# Tuning a minibinder against a putative AsnC family regulator

The target is a putative AsnC family transcriptional regulator from Sphingomonadales.

Target sequence: MTQSFNFDATDRSIVELLRQNGRATNQQIAETLGLTATTVSSRIKRMEDANQLRVVAVSDFAAHGFNFLMEVAIEVDGRPASEVGEELAGFPEVFAVHLVTGRYDIDMLVALKDFDDLSHLLLDKFSKISGIRSMTPAIVVDIIKYQFDIAPIEG

Starting minibinder: SLPDEVEAQFDVSIEVTKEGDGVYRAEVIAVDKEGKEYPMIFNVIIQGNLVYPQAEGLELRRDDPDYIKNIMAYLAALRRVVEAAAEIIAQ

In silico complex, binder last:
Amino acid sequence: MTQSFNFDATDRSIVELLRQNGRATNQQIAETLGLTATTVSSRIKRMEDANQLRVVAVSDFAAHGFNFLMEVAIEVDGRPASEVGEELAGFPEVFAVHLVTGRYDIDMLVALKDFDDLSHLLLDKFSKISGIRSMTPAIVVDIIKYQFDIAPIEG
Amino acid sequence: SLPDEVEAQFDVSIEVTKEGDGVYRAEVIAVDKEGKEYPMIFNVIIQGNLVYPQAEGLELRRDDPDYIKNIMAYLAALRRVVEAAAEIIAQ
């Protein structure tokens, strides 16, 4: 899955460095990419002013070559769901893990590059986690809205 | 590769029906070497070169004695569905 983004290659490089180190300074990014600090600052400001940083997080999946997102709903039995969730959060492919109420105990998002990643994840990793009673995978078709990173920190 | 090893465990048949512009239904049967059938239905959305296959009602349960085989069958079916979608795109 890929959404069309109004970013050029320079914008994508800046976002990647910020994803790796969210406290990277404009000067550090500029030095790494062979740009001026002014260029980096103006590109970041443009993305922030348009709230494109939330869109940039989605663009990070595409920019890193991830081809699709998968939502996996999990029922837990015989272990605290929090322990299973922490174990799942340890996998680099797992983008988000939520402890939920209702029919399932965990709802998580997994970013996948290809079928080799998916096969290893399900057969070699998730299937071996103690306490998973069931897995229900669903492919994400489109992200209509995702604003988790702008949730009020201070209320 | 692991996807090739998984696919080798099954004889996979597929029937694709177009349901709308970019919308398809894929009826898949994976059959293991012991003759057990793993029927699956995928709703498939194709947008340009992007393929979004979704298995209807699939739940991979650990208390199923065939748990690992069910995962493998899902993976084999999914790969076959994506291959079929690629053939549609290439036309």

All structures and outcomes here are model predictions, untested by experiment.

## Trial 1: I45E/Y74W/E87K

The first variant is I45E/Y74W/E87K. Predicted verdict: a gain, making it the baseline.

On the binder's second helix, Y74 rests against target L122 and P137. Tryptophan keeps both and reaches L118, plausibly filling this hydrophobic patch more fully. I45E gives up a strand contact with target V141, and position 87 has no steady partner before or after. Binder Q47 and L50 also pick up contacts around target G22 and R23, so the credit cannot go to tryptophan alone.

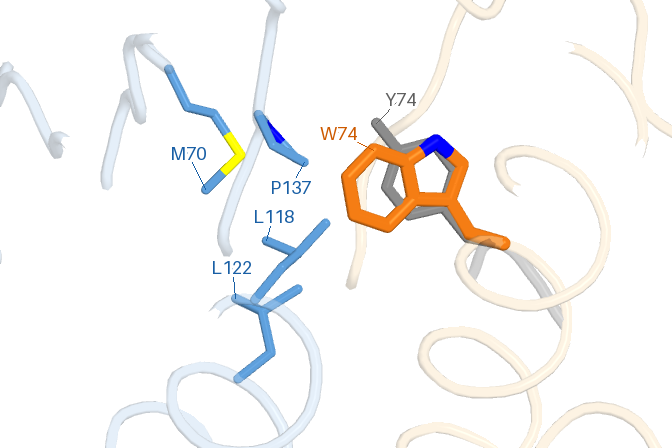
Y74W near target L118, L122 and P137, with the old binder laid onto the new pose (old side chain gray, new orange, target residues blue). Only one of the repeated predictions is pictured each time, with dashes for its possible hydrogen bonds; some don't hold up in repeat predictions, and the text doesn't count them.

## Trial 2: E59D/R62N/L78K

Relative to the baseline, E59D/R62N/L78K makes the predicted interaction much weaker.

The variant has no reliable docking, so the old contacts are the only guide. In the binder's loop, E59 forms a salt bridge with target R103, and R62 hydrogen-bonds to the backbone of target I129 and I132. Shorter side chains may fall short of these partners. L78K also puts a charge where leucine covers target F115.

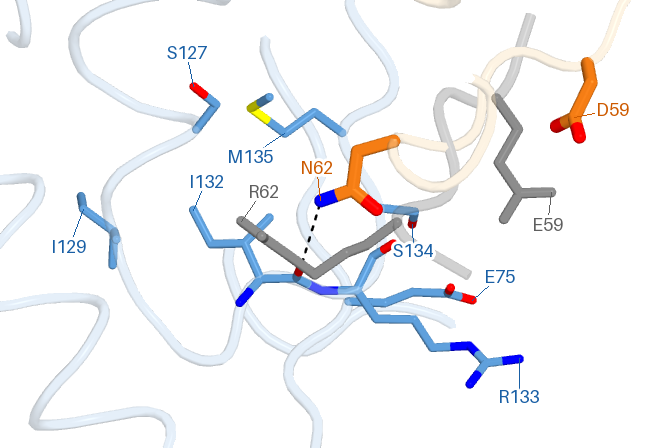
R62N and E59D near target E75, I129, I132 and R133.

## Trial 3: V6M/I71L/L75M

For V6M/I71L/L75M, the model expects binding to fall sharply.

Binder V6 only grazes target L123, but I71 and L75, on the second helix, both press against target L122 and L123. All three replacements remain hydrophobic, yet the model cannot place the binder with confidence. Shape may matter here as much as hydrophobicity.

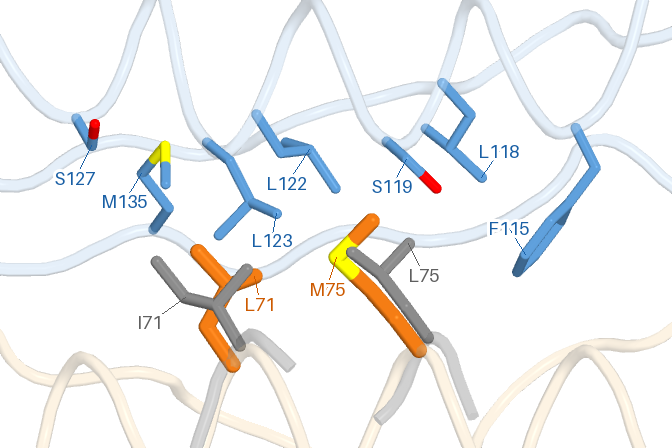
L75M and I71L near target L118, S119, L122 and L123.

## Trial 4: E59K/L60Q/I71V

E59K/L60Q/I71V is worth a look because it severely impairs predicted binding.

No convincing complex emerges. E59K swaps the salt-bridge partner of target R103 for a like charge, although it removes a possible repulsion with target E75. L60Q makes a side chain lying on target M135 and P137 polar, and I71V trims the helix contact. Any of these could contribute.

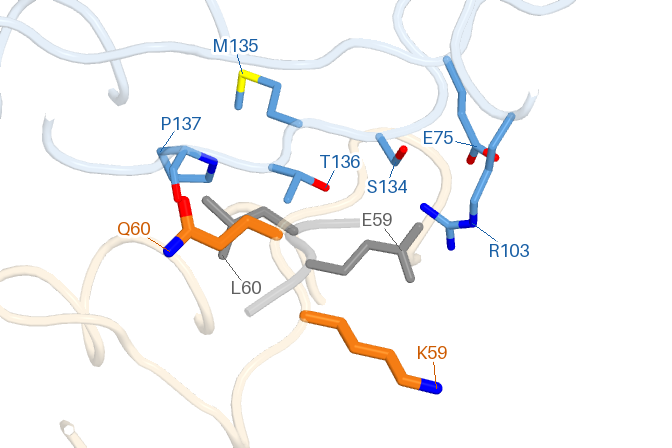
E59K and L60Q near target R103, M135 and P137, with the variant laid onto the baseline pose.

## Trial 5: V51E/Y67F/L75F

In the V51E/Y67F/L75F variant, the modelled interaction is weakened.

Binder F67 keeps tyrosine's contacts with target S127 and M135, while V51E loses only a glancing strand contact. F75 leaves target L122 and L123 for F115 and D116, and the binder shifts. The ring may fit leucine's space poorly, and a new salt bridge from binder R79 to target D116 does not rescue the variant.

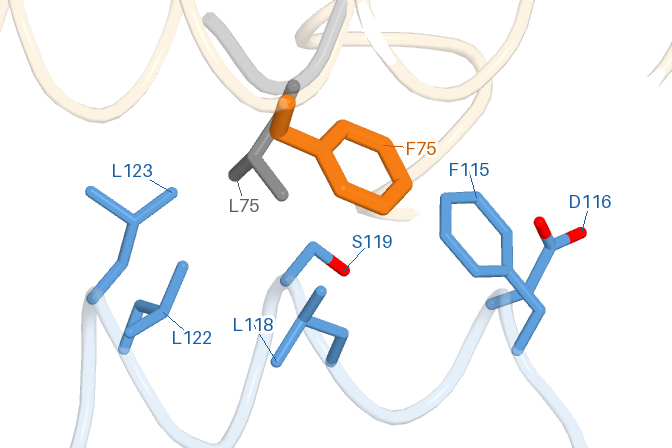
L75F near target F115, D116, L122 and L123.

## Trial 6: V31T/I71M/A90N

Per the model, V31T/I71M/A90N probably impairs recognition of the target.

Binder M71 retains target L122 and L123 and adds S127, while positions 31 and 90 contribute little before or after. These local contacts do not explain the loss. Elsewhere, binder Q47 releases target R23 and binder L50 releases target G22.

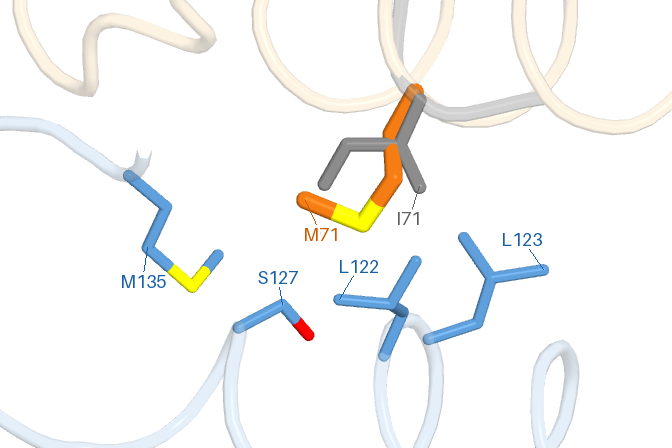
I71M near target L122, L123 and S127.

## Trial 7: P3H/N49T/Y67Q

Next comes P3H/N49T/Y67Q. Predicted verdict: a large loss.

On the binder's first helix, H3 stays against target F115 and gains hydrogen bonds to D116 and S119. However, T49 loses the asparagine's hydrogen bonds to target A24 and N26, and Q67 hardly reaches target M135, which the aromatic ring covered. The pose shifts, and these losses likely outweigh the new bonds.

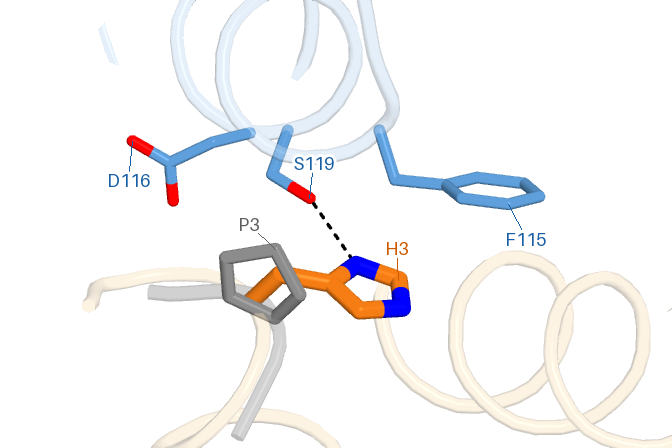
P3H near target F115, D116 and S119.

## Trial 8: L50Y/Y52M/L78G

Compared with the baseline, L50Y/Y52M/L78G makes the predicted interaction far weaker.

On the binder's fourth strand, Y50 trades target G22 and R23 for N67. Binder M52 lies along target I139 to V141 but loses tyrosine's hydrogen bond to target R23. Glycine at 78 leaves little contact with target F115 and, being a poor helix former, may also loosen the binder's second helix.

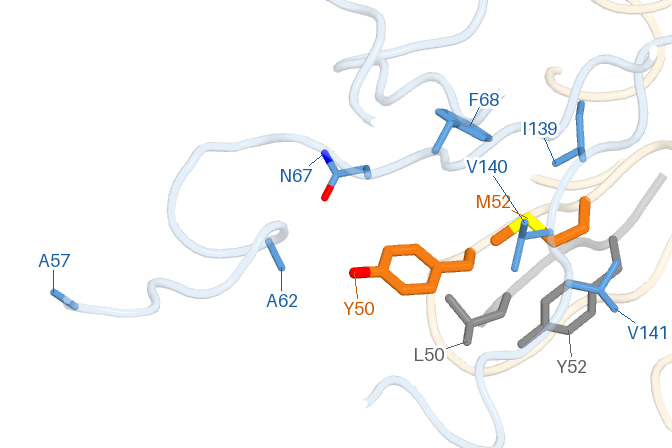
Y52M and L50Y near target N67, I139, V140 and V141.

## Trial 9: S1I/P3K/L50I

For S1I/P3K/L50I, the model expects a steep drop in binding.

Binder I1 gains contacts with target L123 and D124, and K3 bonds through its backbone to target D116 but leaves F115. In the shifted pose, binder L2 loses target S119 and H120, and I50 merely brushes target R23 and V141. The new N-terminal contacts seem a poor exchange for the old packing.

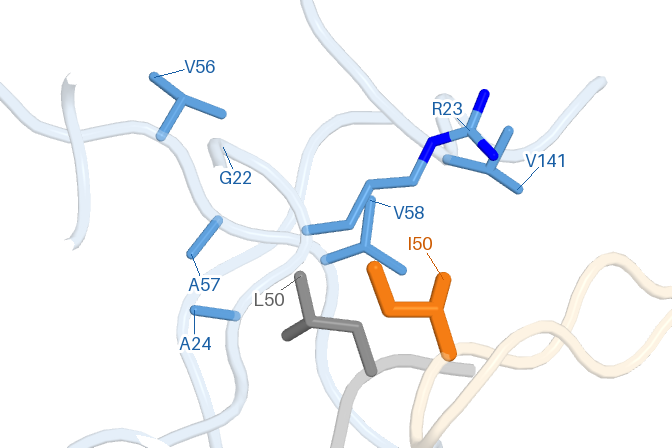
L50I near target G22, R23 and V141.

## Trial 10: R61E/D63I/L78T

R61E/D63I/L78T deserves a look because it greatly reduces predicted binding.

The model finds no dependable binding mode. Binder R61 pairs with target E75 while sitting near target R133, so reversing its charge exchanges one possible repulsion for another. D63 is peripheral, but L78T places a smaller, polar residue opposite target F115, probably a poor partner for that ring.

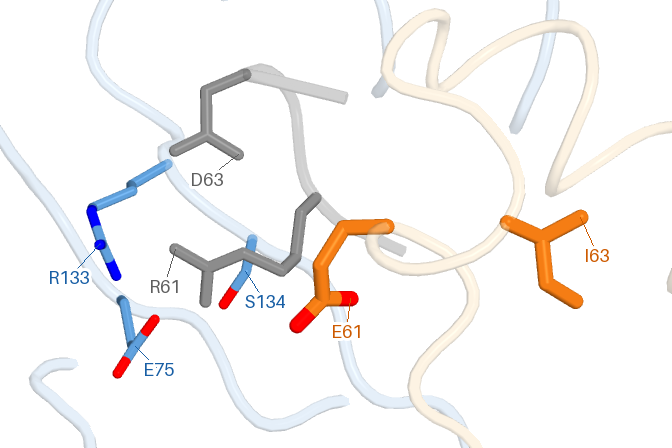
R61E and D63I near target E75, R133 and S134, with the variant laid onto the baseline pose.

## Trial 11: Q47T/E59P/I71V

In the Q47T/E59P/I71V variant, the modelled interaction is greatly weakened.

Docking is too uncertain to read new contacts. Q47T shortens a hydrogen-bond partner of target R23, and I71V again pares back the helix. E59P removes the charge facing target R103 and may distort the loop beside binder L60, whose backbone pairs with target M135.

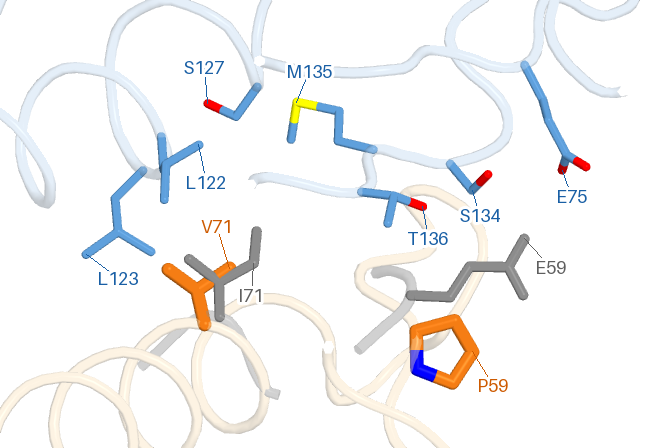
E59P and I71V near target L122, L123 and S134.

## Trial 12: Q47Y/L58N/W74I

Per the model, Q47Y/L58N/W74I probably impairs recognition severely.

Binder Y47 loses target R23, and N58 replaces leucine's packing on target P137 with a hydrogen bond to that residue's backbone. Binder I74 keeps none of tryptophan's steady contacts with target L118, L122 and P137, suggesting that this patch needs a larger side chain.

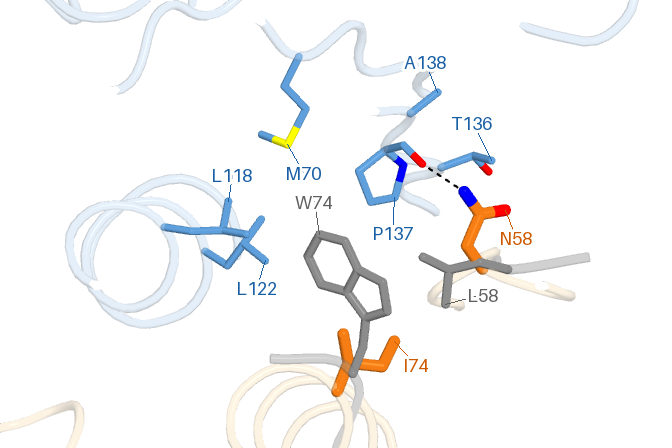
L58N and W74I near target L118, L122 and P137.

## Trial 13: L58F/E59D/A90G

The next variant is L58F/E59D/A90G. Predicted verdict: a loss.

In the binder's loop, F58 leaves target P137 and only skims T136. D59 rests on target T136 without the salt bridge to R103, consistent with aspartate being too short. A90G removes just a faint contact with target S41, so the loop is the likelier cause.

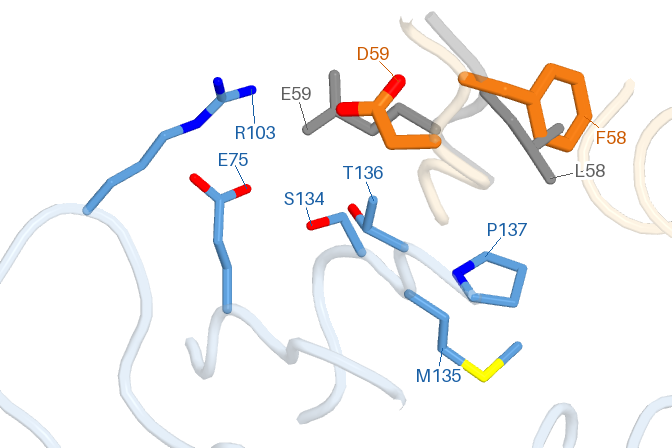
E59D and L58F near target R103, T136 and P137.

## Trial 14: L50Q/L78F/V82M

Relative to the baseline, L50Q/L78F/V82M makes the predicted interaction weaker.

Binder F78 and M82 both keep target F115, and F78 adds L118 and I139. But Q50 loses leucine's contacts with target G22 and R23, and binder Q54 loses its hydrogen bond to the backbone of target I139. Extra helix bulk may come at the expense of the binder's strand contacts.

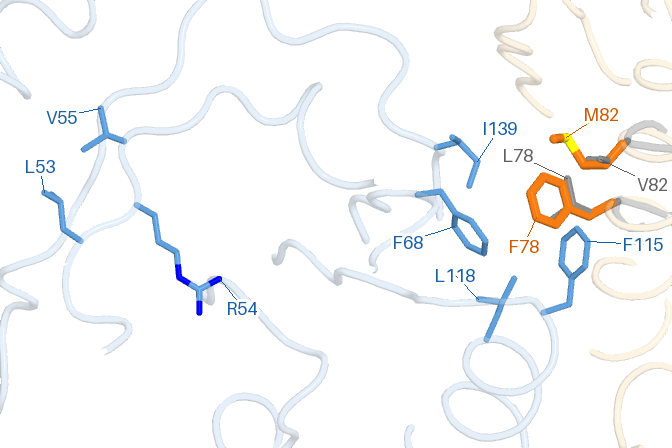
L78F and V82M near target F115, L118 and I139.

## Trial 15: D63E/Y67I/A86E

For D63E/Y67I/A86E, the model expects binding to fall dramatically.

No trustworthy pose results. Binder D63 and A86 have little or no target contact, which casts suspicion on Y67I. Like glutamine in trial 7, isoleucine lacks a flat ring to lay across target S127 and M135.

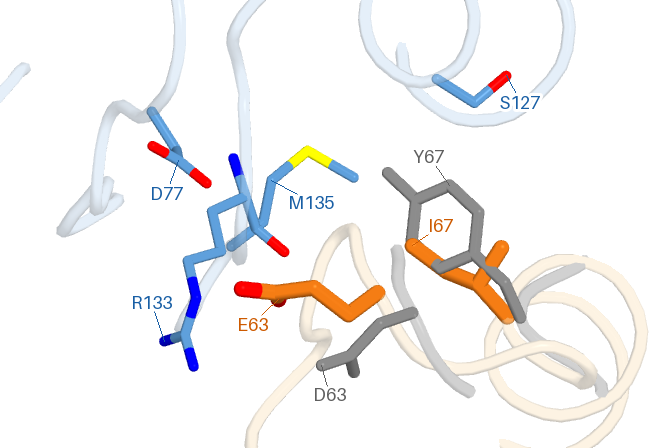
Y67I and D63E near target S127, R133 and M135, with the variant laid onto the baseline pose.

## Trial 16: P3A/L58F/R61D

P3A/L58F/R61D merits a look because it impairs predicted binding.

Binder A3 retains target F115 and D116 and adds a backbone hydrogen bond to D116. Binder D61 switches its salt bridge from target E75 to R133, so an acid can find a partner here. F58 again abandons target P137, a plausible cost shared with trial 13.

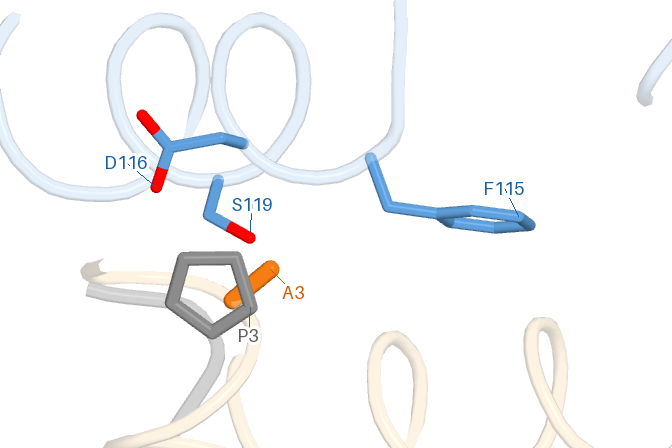
P3A near target F115, D116 and S119.

## Trial 17: P3I/V23L/P53A

In the P3I/V23L/P53A variant, the modelled interaction is greatly strengthened, making this the new baseline.

Proline has no backbone NH to donate, and replacing it supplies one. Binder A53, on the fourth strand, now pairs with the backbone of target I139, which proline hardly touched. The pose shifts: binder N49 pairs with the backbone of target I143 and binder L50 meets target D142, while binder Q47 releases target R23.

Binder I3 keeps target F115 and gains the backbone bond to D116, but three losing variants had that bond too. Position 23 has no steady target contact either way. Strand pairing is therefore the most appealing explanation, though no variant isolates P53A.

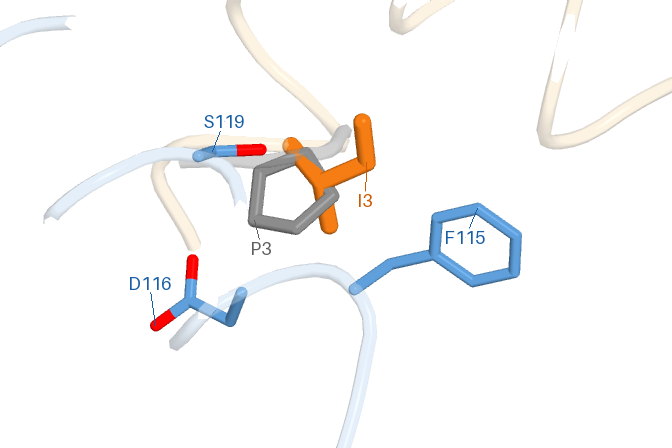
P3I near target F115, D116 and S119, with the old binder laid onto the new pose.

## The final design

The best design carries I45E/Y74W/E87K from trial 1 and P3I/V23L/P53A from trial 17. It has a confidently modelled interface and is predicted to bind far better than the starting minibinder.

Final sequence: SLIDEVEAQFDVSIEVTKEGDGLYRAEVIAVDKEGKEYPMIFNVEIQGNLVYAQAEGLELRRDDPDYIKNIMAWLAALRRVVEAAAKIIAQ

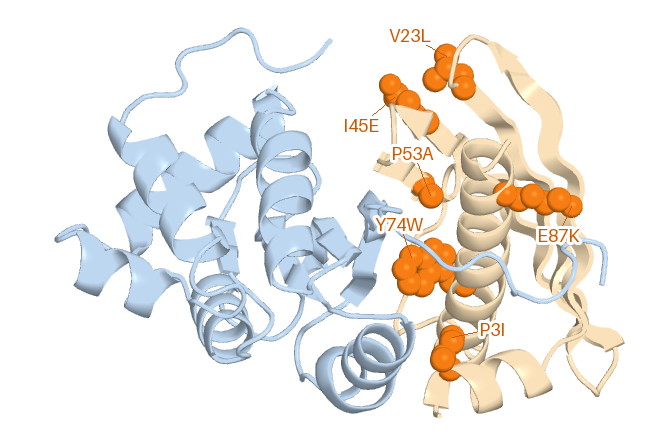
The final complex, with the target pale blue, the binder pale orange and the substituted side chains as orange spheres.

## What this target wants from a binder

The predictions favor a binder strand that pairs with the target's backbone. Binder N49, V51 and A53 bond to target I143, V141 and I139, so proline is best avoided at 53. Binder L60 and R62 add backbone bonds to target M135 and R133.

They also favor closely fitted hydrophobic side chains over target F115, L118, L122, L123, M135 and P137. On the binder, that means a large aromatic at 74, a ring at 67, isoleucine at 71, leucine at 58, 60, 75 and 78, and nonpolar residues at 3 and 82. In the loop, the favored charges are binder E59 facing target R103 and binder R61 facing target E75, with binder R62 reaching the target's backbone.

The predictions disfavor small or polar replacements at 67 and 78, shrinking 74, and shortening or reversing the loop's charged side chains. Added bulk at 58 or 75 also appears only in losing variants. Because every trial combines substitutions, these preferences for individual positions remain inferences.